Design review of a minibinder against a Paenibacillus DUF1722 domain-containing protein

The binder covered a surface of helices and loops on a DUF1722 domain-containing protein from Paenibacillus. Leucines and isoleucines lay there among polar and charged side chains, mostly in the N-terminal half of the chain.

Target sequence: MNQAPQAIPSHLINDRYWKGTLHLFLNHGKLSRFLTDDFIDLQSARIAGDKLKRISAPWSQSEKFLLNLALHLFNERHKVNLSDMDYLDPHNKALAFEALRLRFG

Starting binder sequence: GESEEERYARIIRRAAKSGILNAVLIFLYIWLIRGDLELFRRIFRRVARRDPELARRLREEFARQARENFGLTDEQIEEILRSA

Predicted starting complex, target first:
């Protein structure tokens, strides 16, 4: 075990960069379909952000915004325009606020 | 559409194919980050109904992690997993 005494890495549960991103991927219908080995390695906290961005080209504005937010919270090189929160229904807006709280709160 | 329990159960089954620890990580998220033990138990029960063998593996690995990395007693672990 390279990550001995590592079990479930407690750093993933407590990592502020990862918690908000994981929250969005777990709780959003479209994003959750991409919690697969092709895009996300949960144990190493690796995300294929550029691949996801390319696949998201035909997604709705709200779906694109939530992907961008998930990537931004994990890797600040992906920028978001907060005015795009206007495209979010109440459920998705609550997801966005909770992800921000997990990341920065 | 897909309910929250259905979504989590789907994600957990898929994560387990990559390794049982990936699925346990999602249960730890529900327990420790969401703080929602009732959801934890409902999802565990849903997974167990569909795939009892996976549920046994998850129970064993969750218990091992809870003991080794979170210091829980066997009694505390059984209380968390109490549901069926």
């Amino acid at each position: 075990m390279n990550q001995a005494p590592q079990a479930i890495p407690s750093h993933l549960i407590n990592d502020r960069y990862w918690k908000g991103t994981l929250h969005l991927f777990l709780n959003h219908g479209k994003l959750s379909r991409f919690l697969t080995d092709d895009f996300i390695d949960l144990q190493s906290a690796r995300i294929a952000g550029d691949k996801l961005k390319r696949i998201s080209a035909p997604w709705s504005q709200s779906e694109k915004f939530l992907l961008n937010l998930a990537l931004h919270l994990f890797n600040e090189r992906h920028k978001v325009n907060l005015s795009d929160m206007d495209y979010l229904d109440p459920h998705n807006k609550a997801l966005a606020f909770e992800a921000l709280r997990l990341r920065f709160g | 559409g897909e309910s929250e329990e259905e979504r989590y159960a789907r994600i957990i089954r898929r994560a387990a194919k990559s390794g049982i620890l990936n699925a346990v990580l999602i249960f730890l998220y529900i327990w420790l980050i969401r703080g929602d033990l009732e959801l934890f138990r409902r999802i565990f029960r849903r997974v167990a109904r569909r795939d009892p063998e996976l549920a046994r593996r998850l129970r064993e690995e969750f218990a091992r992690q809870a003991r080794e990395n979170f210091g829980l007693t066997d009694e505390q672990i059984e209380e968390i997993l109490r549901s069926a």

The 84-residue binder met this surface mainly through its first two helices, with a smaller contribution from the fourth. Structures were predicted, and each outcome reflects a computed assessment of the interface rather than a measurement. Every swap was made in the best binder so far, the incumbent, and compared with it.

The first design carried Ile11→Ser in helix 1, where isoleucine had rested against the target's Leu26, Ser32 and Leu35. The predicted grip on the target loosened greatly. No reliable binding arrangement emerged, perhaps because a small, polar serine could not cover the two leucines.

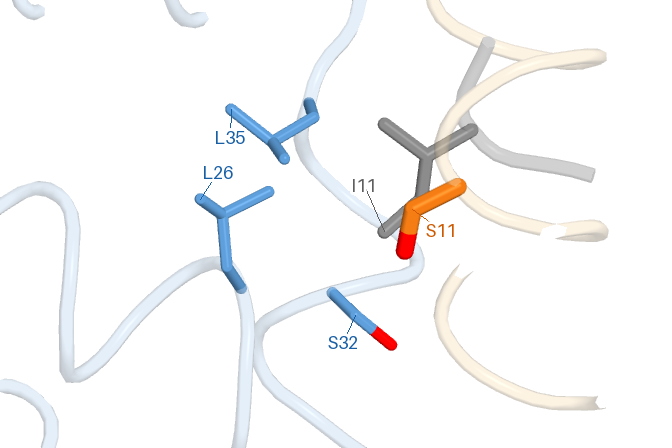
Ile11→Ser, with the old side chain in gray, the new one in orange, and target Leu26, Ser32 and Leu35 in blue. Throughout, dashed lines are the polar contacts of just the one model drawn; the discussion ignores those that don't recur across predictions.

Ile26→Glu changed a helix 2 residue that lay against the target's Leu26 and Leu42. Incorporating it was predicted to reduce affinity sharply. The binder could not be placed with confidence, plausibly reflecting the cost of burying a charge between leucines.

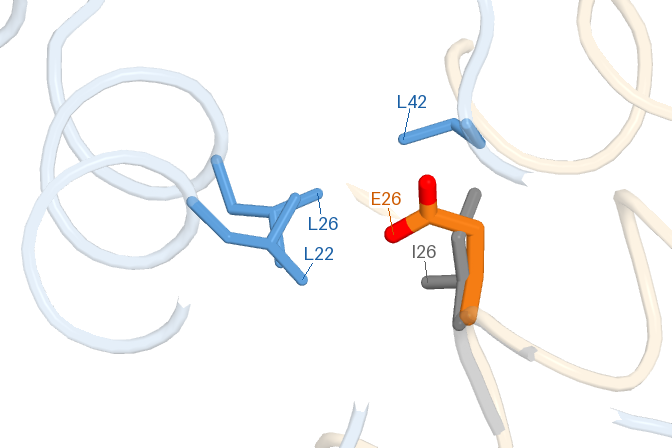
Ile26→Glu laid onto the earlier design's pose, with target Leu22, Leu26 and Leu42.

Further along helix 2, Leu32→Glu replaced a side chain that had touched the target's Ile13. The model estimated that this boosted binding, and the design became the incumbent. Glutamate only grazed target Asn14, while binder Asn22 gained a hydrogen bond to the backbone of target Gln43 and binder Leu25 traded target Ile8 for Pro9. A polar residue may have suited this edge, though its own contacts explained little.

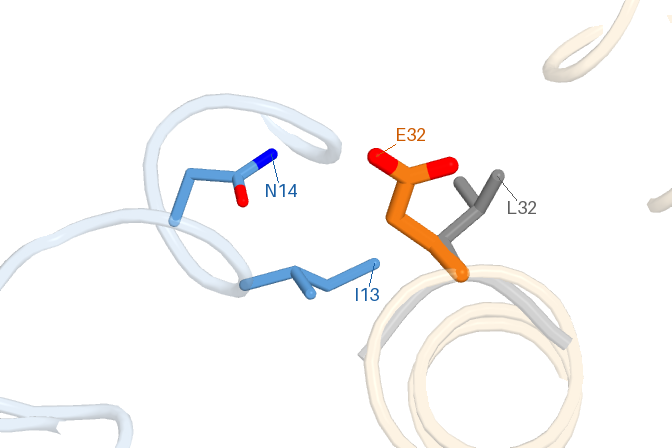
Leu32→Glu beside target Ile13 and Asn14.

Glu32→Asp then shortened the side chain that had grazed target Asn14. The complex was expected to form less readily, so Glu32 stayed. Aspartate just brushed target Ile13. With the charge unchanged and both contacts marginal, the reason was unclear.

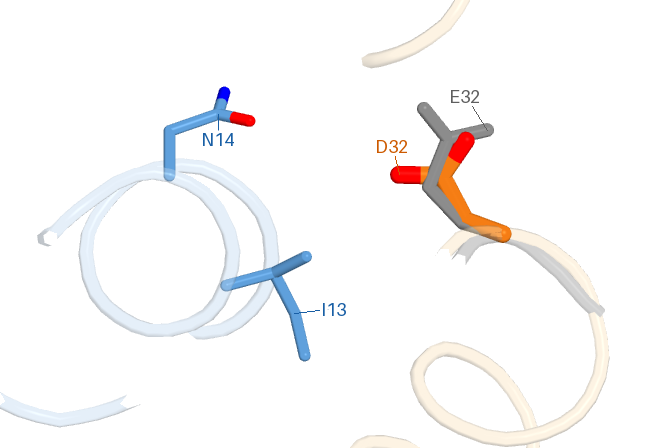
Glu32→Asp beside target Ile13 and Asn14.

Leu21→Pro fell near the start of helix 2, where leucine had met the target's Pro5, Pro9 and Gln43. In silico, affinity improved greatly over the incumbent, and the swap was carried forward with Glu32. Proline kept the contact with target Pro9, and binder Asn69 gained a hydrogen bond to target Ser10. Proline often fits a helix's first turn, and its rigidity may have steadied this one.

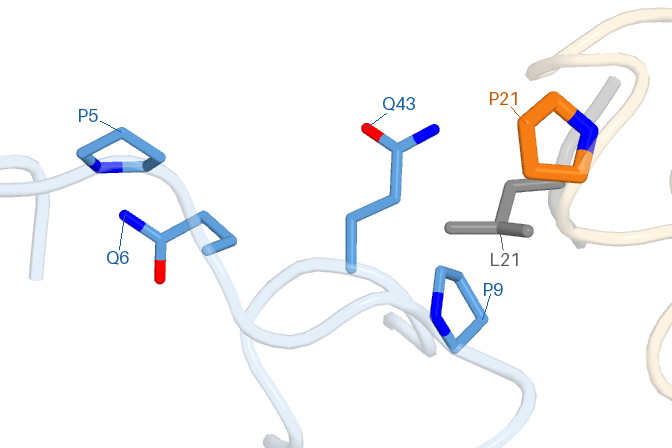
Leu21→Pro among target Pro5, Gln6, Pro9 and Gln43.

Ile43→Ala lay in helix 3, at a position with no consistent target contact. The variant's modelled grip loosened severely, and its placement on the target was uncertain. Interface contacts could not explain this; the isoleucine may have supported the binder's own fold.

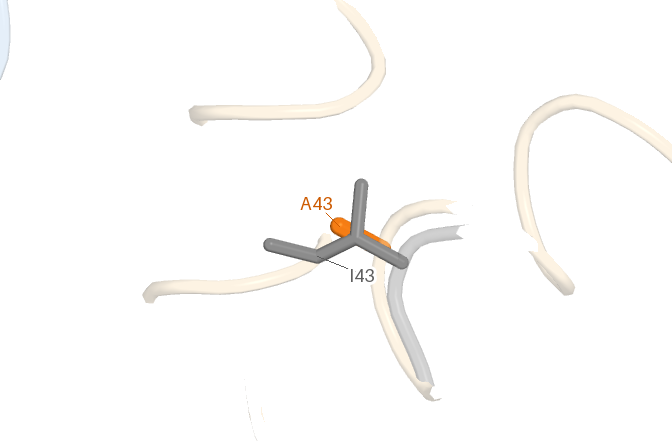
Ile43→Ala, with no target residue close enough to be drawn.

Ile11→Tyr revisited the position facing the target's Leu26, Ser32 and Leu35. Incorporating tyrosine cut predicted affinity steeply and left no convincing complex. Taken with the serine result, this suggested a space suited to a medium-sized hydrophobic side chain, which serine underfilled and tyrosine crowded.

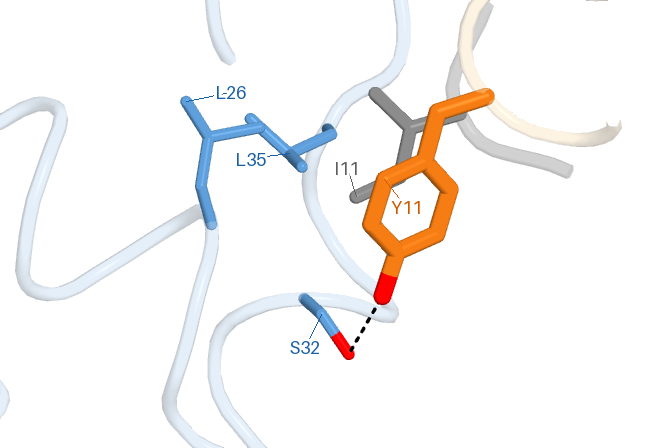
Ile11→Tyr against target Leu26, Ser32 and Leu35.

Ile33→Glu altered a residue late in helix 2 that had leaned on the target's Ile13 and Leu102. By the model's estimate, binding diminished greatly. No dependable pose was found, probably because this position, unlike the one just before it, pointed the charge into a hydrophobic patch.

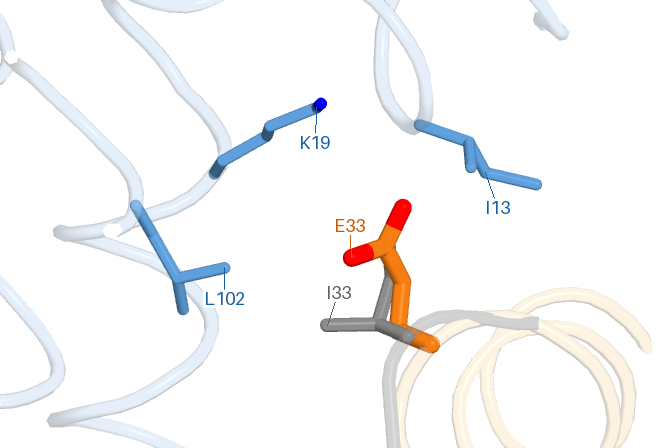
Ile33→Glu near target Ile13, Lys19 and Leu102.

Tyr29→Phe removed the hydroxyl from a helix 2 tyrosine that had hydrogen-bonded to the target's His23 and Asn27 and pressed against its His23 and Leu26. The complex was predicted to form far less readily. Phenylalanine contacted target Leu22, His23 and Leu26 but made neither hydrogen bond, suggesting that ring packing alone did not satisfy this partly polar site.

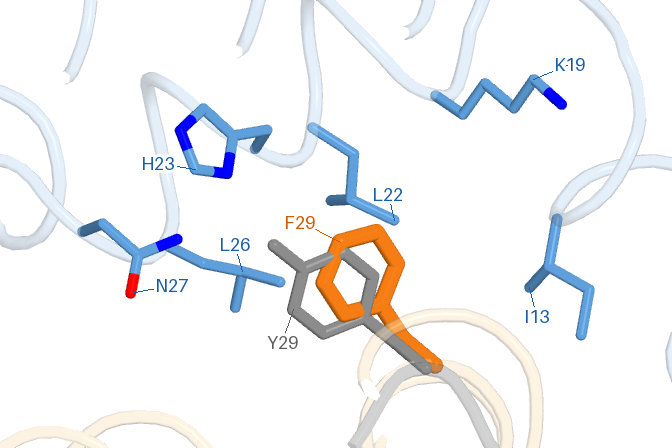
Tyr29→Phe with target residues including Leu22, His23, Leu26 and Asn27.

Asn22→Ala changed an early helix 2 residue that had touched the target's Leu42. Computed affinity declined far below the incumbent's. The binder shifted, with alanine against target Thr36 and its backbone hydrogen-bonded to target Asp37, while binder Arg7 and Arg10 lost contacts with target Ser32. Alanine may have been too small to hold the earlier seating.

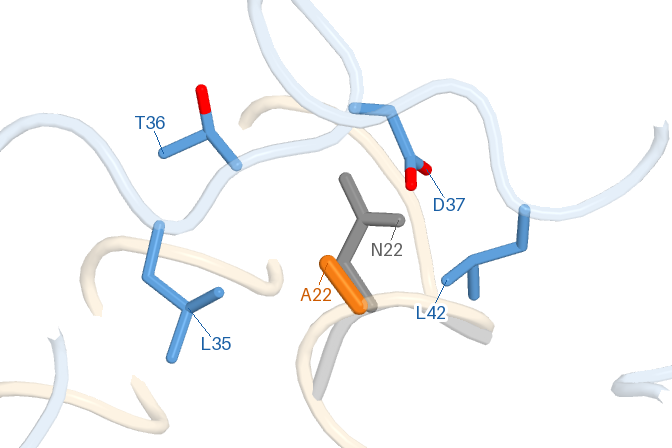
Asn22→Ala, with the old binder laid onto the new pose, near target Leu35, Thr36, Asp37 and Leu42.

Leu28→Tyr replaced a helix 2 leucine that had sat against the target's Ser10. The predicted grip became much looser. Tyrosine scarcely reached target Ile13, the binder moved, and its Arg7 and Arg10 again lost contacts with target Ser32. The larger ring probably did not fit the original orientation.

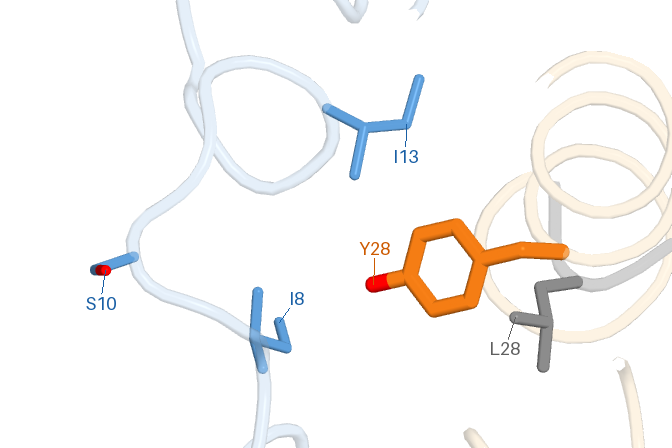
Leu28→Tyr near target Ile8, Ser10 and Ile13.

Asn22→Met returned to the asparagine beside the target's Leu42. Incorporating methionine was predicted to boost affinity, and it joined Pro21 and Glu32 in the incumbent. It reached across target Leu35, Thr36, Asp37, Ile40 and Leu42, while binder Ser18 gained a hydrogen bond to the backbone of target Asp37. The long, flexible, nonpolar side chain likely filled a hollow in this loop that neither asparagine nor alanine could.

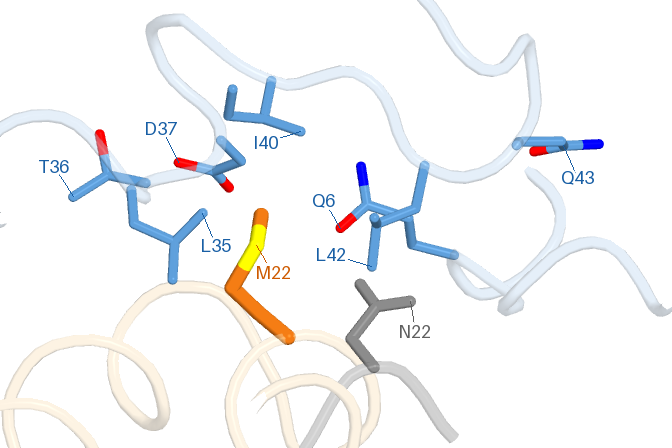
Asn22→Met with target residues including Leu35, Thr36, Asp37, Ile40 and Leu42.

Ser18→Lys changed a helix 1 serine that had nestled against the target's Thr36 and Asp37, hydrogen-bonding to the latter's side chain and backbone. The model estimated a large loss of binding. Lysine touched the same residues and formed a salt bridge with target Asp38, which apparently did not repay the loss of both hydrogen bonds.

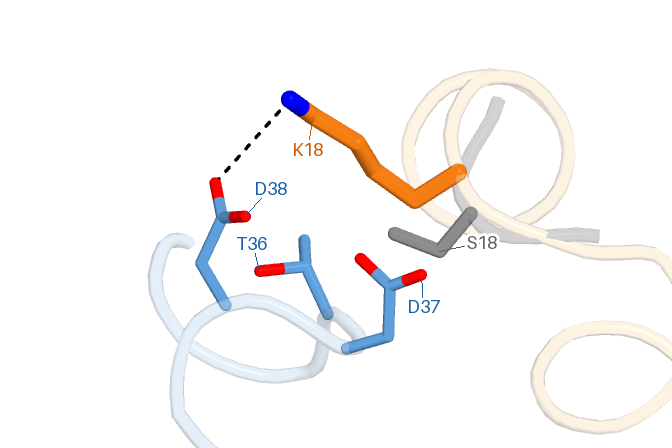
Ser18→Lys beside target Thr36, Asp37 and Asp38.

One turn earlier, Ala15→Glu replaced an alanine in faint contact with the target's Leu35. With this swap, the complex was expected to form much less readily. Glutamate met target Thr36, while binder Ser18 and Met22 lost touch with that threonine and the serine lost its bond to the target backbone. Added bulk probably displaced the loop, and charge near target Asp37 may have contributed.

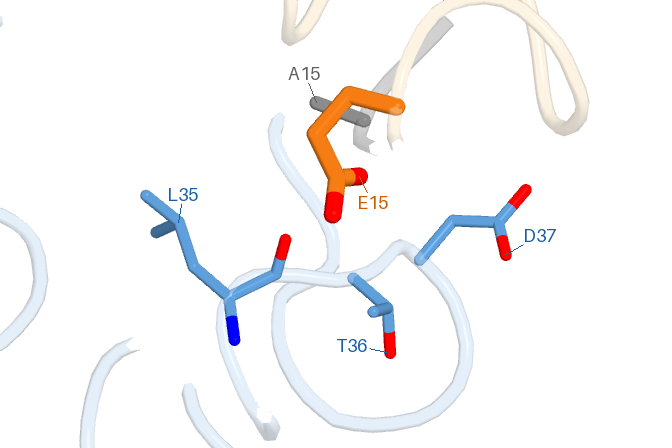
Ala15→Glu beside target Leu35, Thr36 and Asp37.

Arg34→Ala trimmed a helix 2 arginine that had only skimmed the target's Asn27. In silico, affinity declined relative to the incumbent. Alanine made no lasting target contact, but so faint a loss hardly explained the result. Arginine may have helped through electrostatics or within the binder.

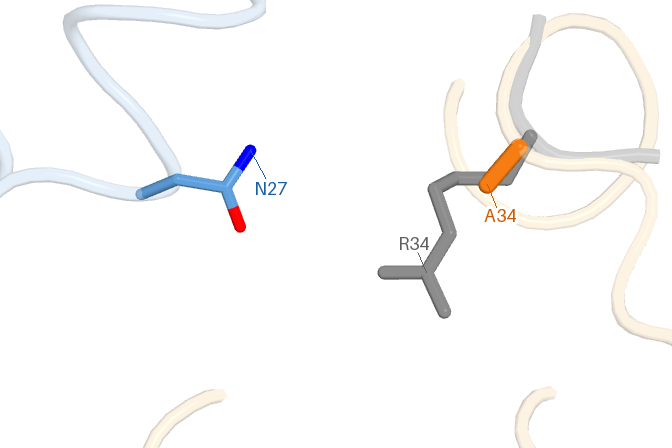
Arg34→Ala near target Asn27.

Arg7→Thr replaced a helix 1 arginine that had hydrogen-bonded to target Asn27 and the backbone of target Leu26. The modelled grip stayed about the same, and the incumbent was retained. Threonine had no regular partner on the target, so the arginine's bonds seemed to add little, as is common where water competes for them.

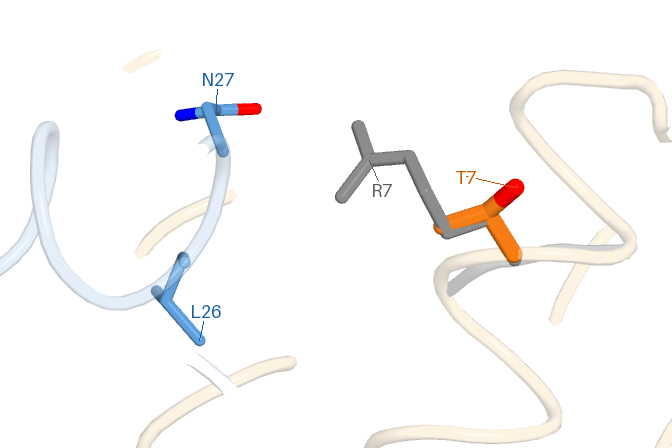
Arg7→Thr near target Leu26 and Asn27.

Tyr29→Gln exchanged the tyrosine engaging the target's His23, Leu26 and Asn27 for a flexible amide. Incorporating it reduced predicted affinity, and it was not kept. Glutamine hydrogen-bonded to the backbone of target Lys19 and touched target Leu22, while binder Glu32 gained a salt bridge to that lysine. These contacts may have partly compensated, but neither glutamine nor phenylalanine offered both a ring and a polar tip.

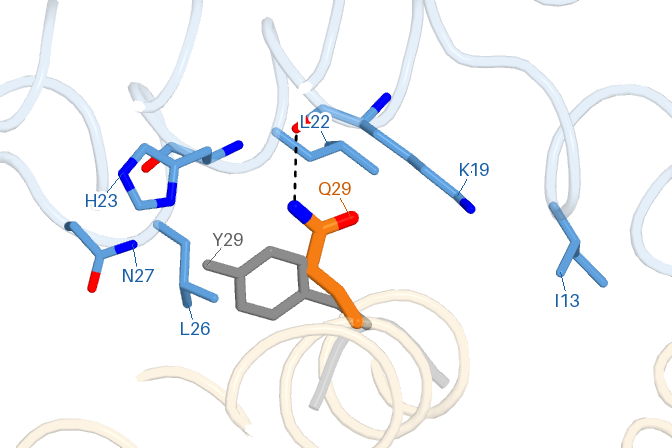
Tyr29→Gln with target residues including Lys19, Leu22, His23, Leu26 and Asn27.

The best design overall combined Leu21→Pro, Asn22→Met and Leu32→Glu. It was predicted to bind far better than the starting binder, with a confidently modelled interface.

Final binder sequence: GESEEERYARIIRRAAKSGIPMAVLIFLYIWEIRGDLELFRRIFRRVARRDPELARRLREEFARQARENFGLTDEQIEEILRSA

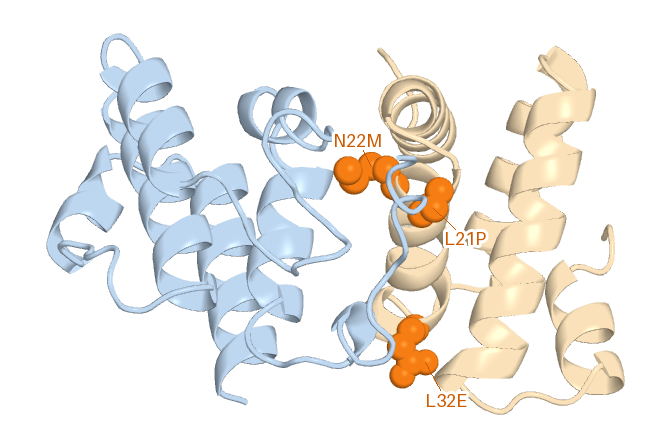
The whole final complex, with the target in pale blue, the binder in pale orange, and side chains that differ from the start as orange spheres.

Against this target, the predictions favored closely fitted hydrophobic side chains: binder Ile11 and Ile26 near target Leu26, Ser32 and Leu35, binder Ile33 on target Ile13 and Leu102, and binder Met22 in the target loop from Leu35 to Leu42. The polar anchors appeared to be binder Ser18, small and bonded to target Asp37, and binder Tyr29, with both ring and hydroxyl at target His23, Leu26 and Asn27. Elsewhere in the binder, they favored proline at 21, glutamate over leucine or aspartate at 32, and keeping Arg34 and Ile43, while position 7 tolerated threonine. They disfavored negative charge at binder positions 26 and 33, long charged side chains at 15 and 18, tyrosine at 11 and 28, and smaller side chains at 11 and 22.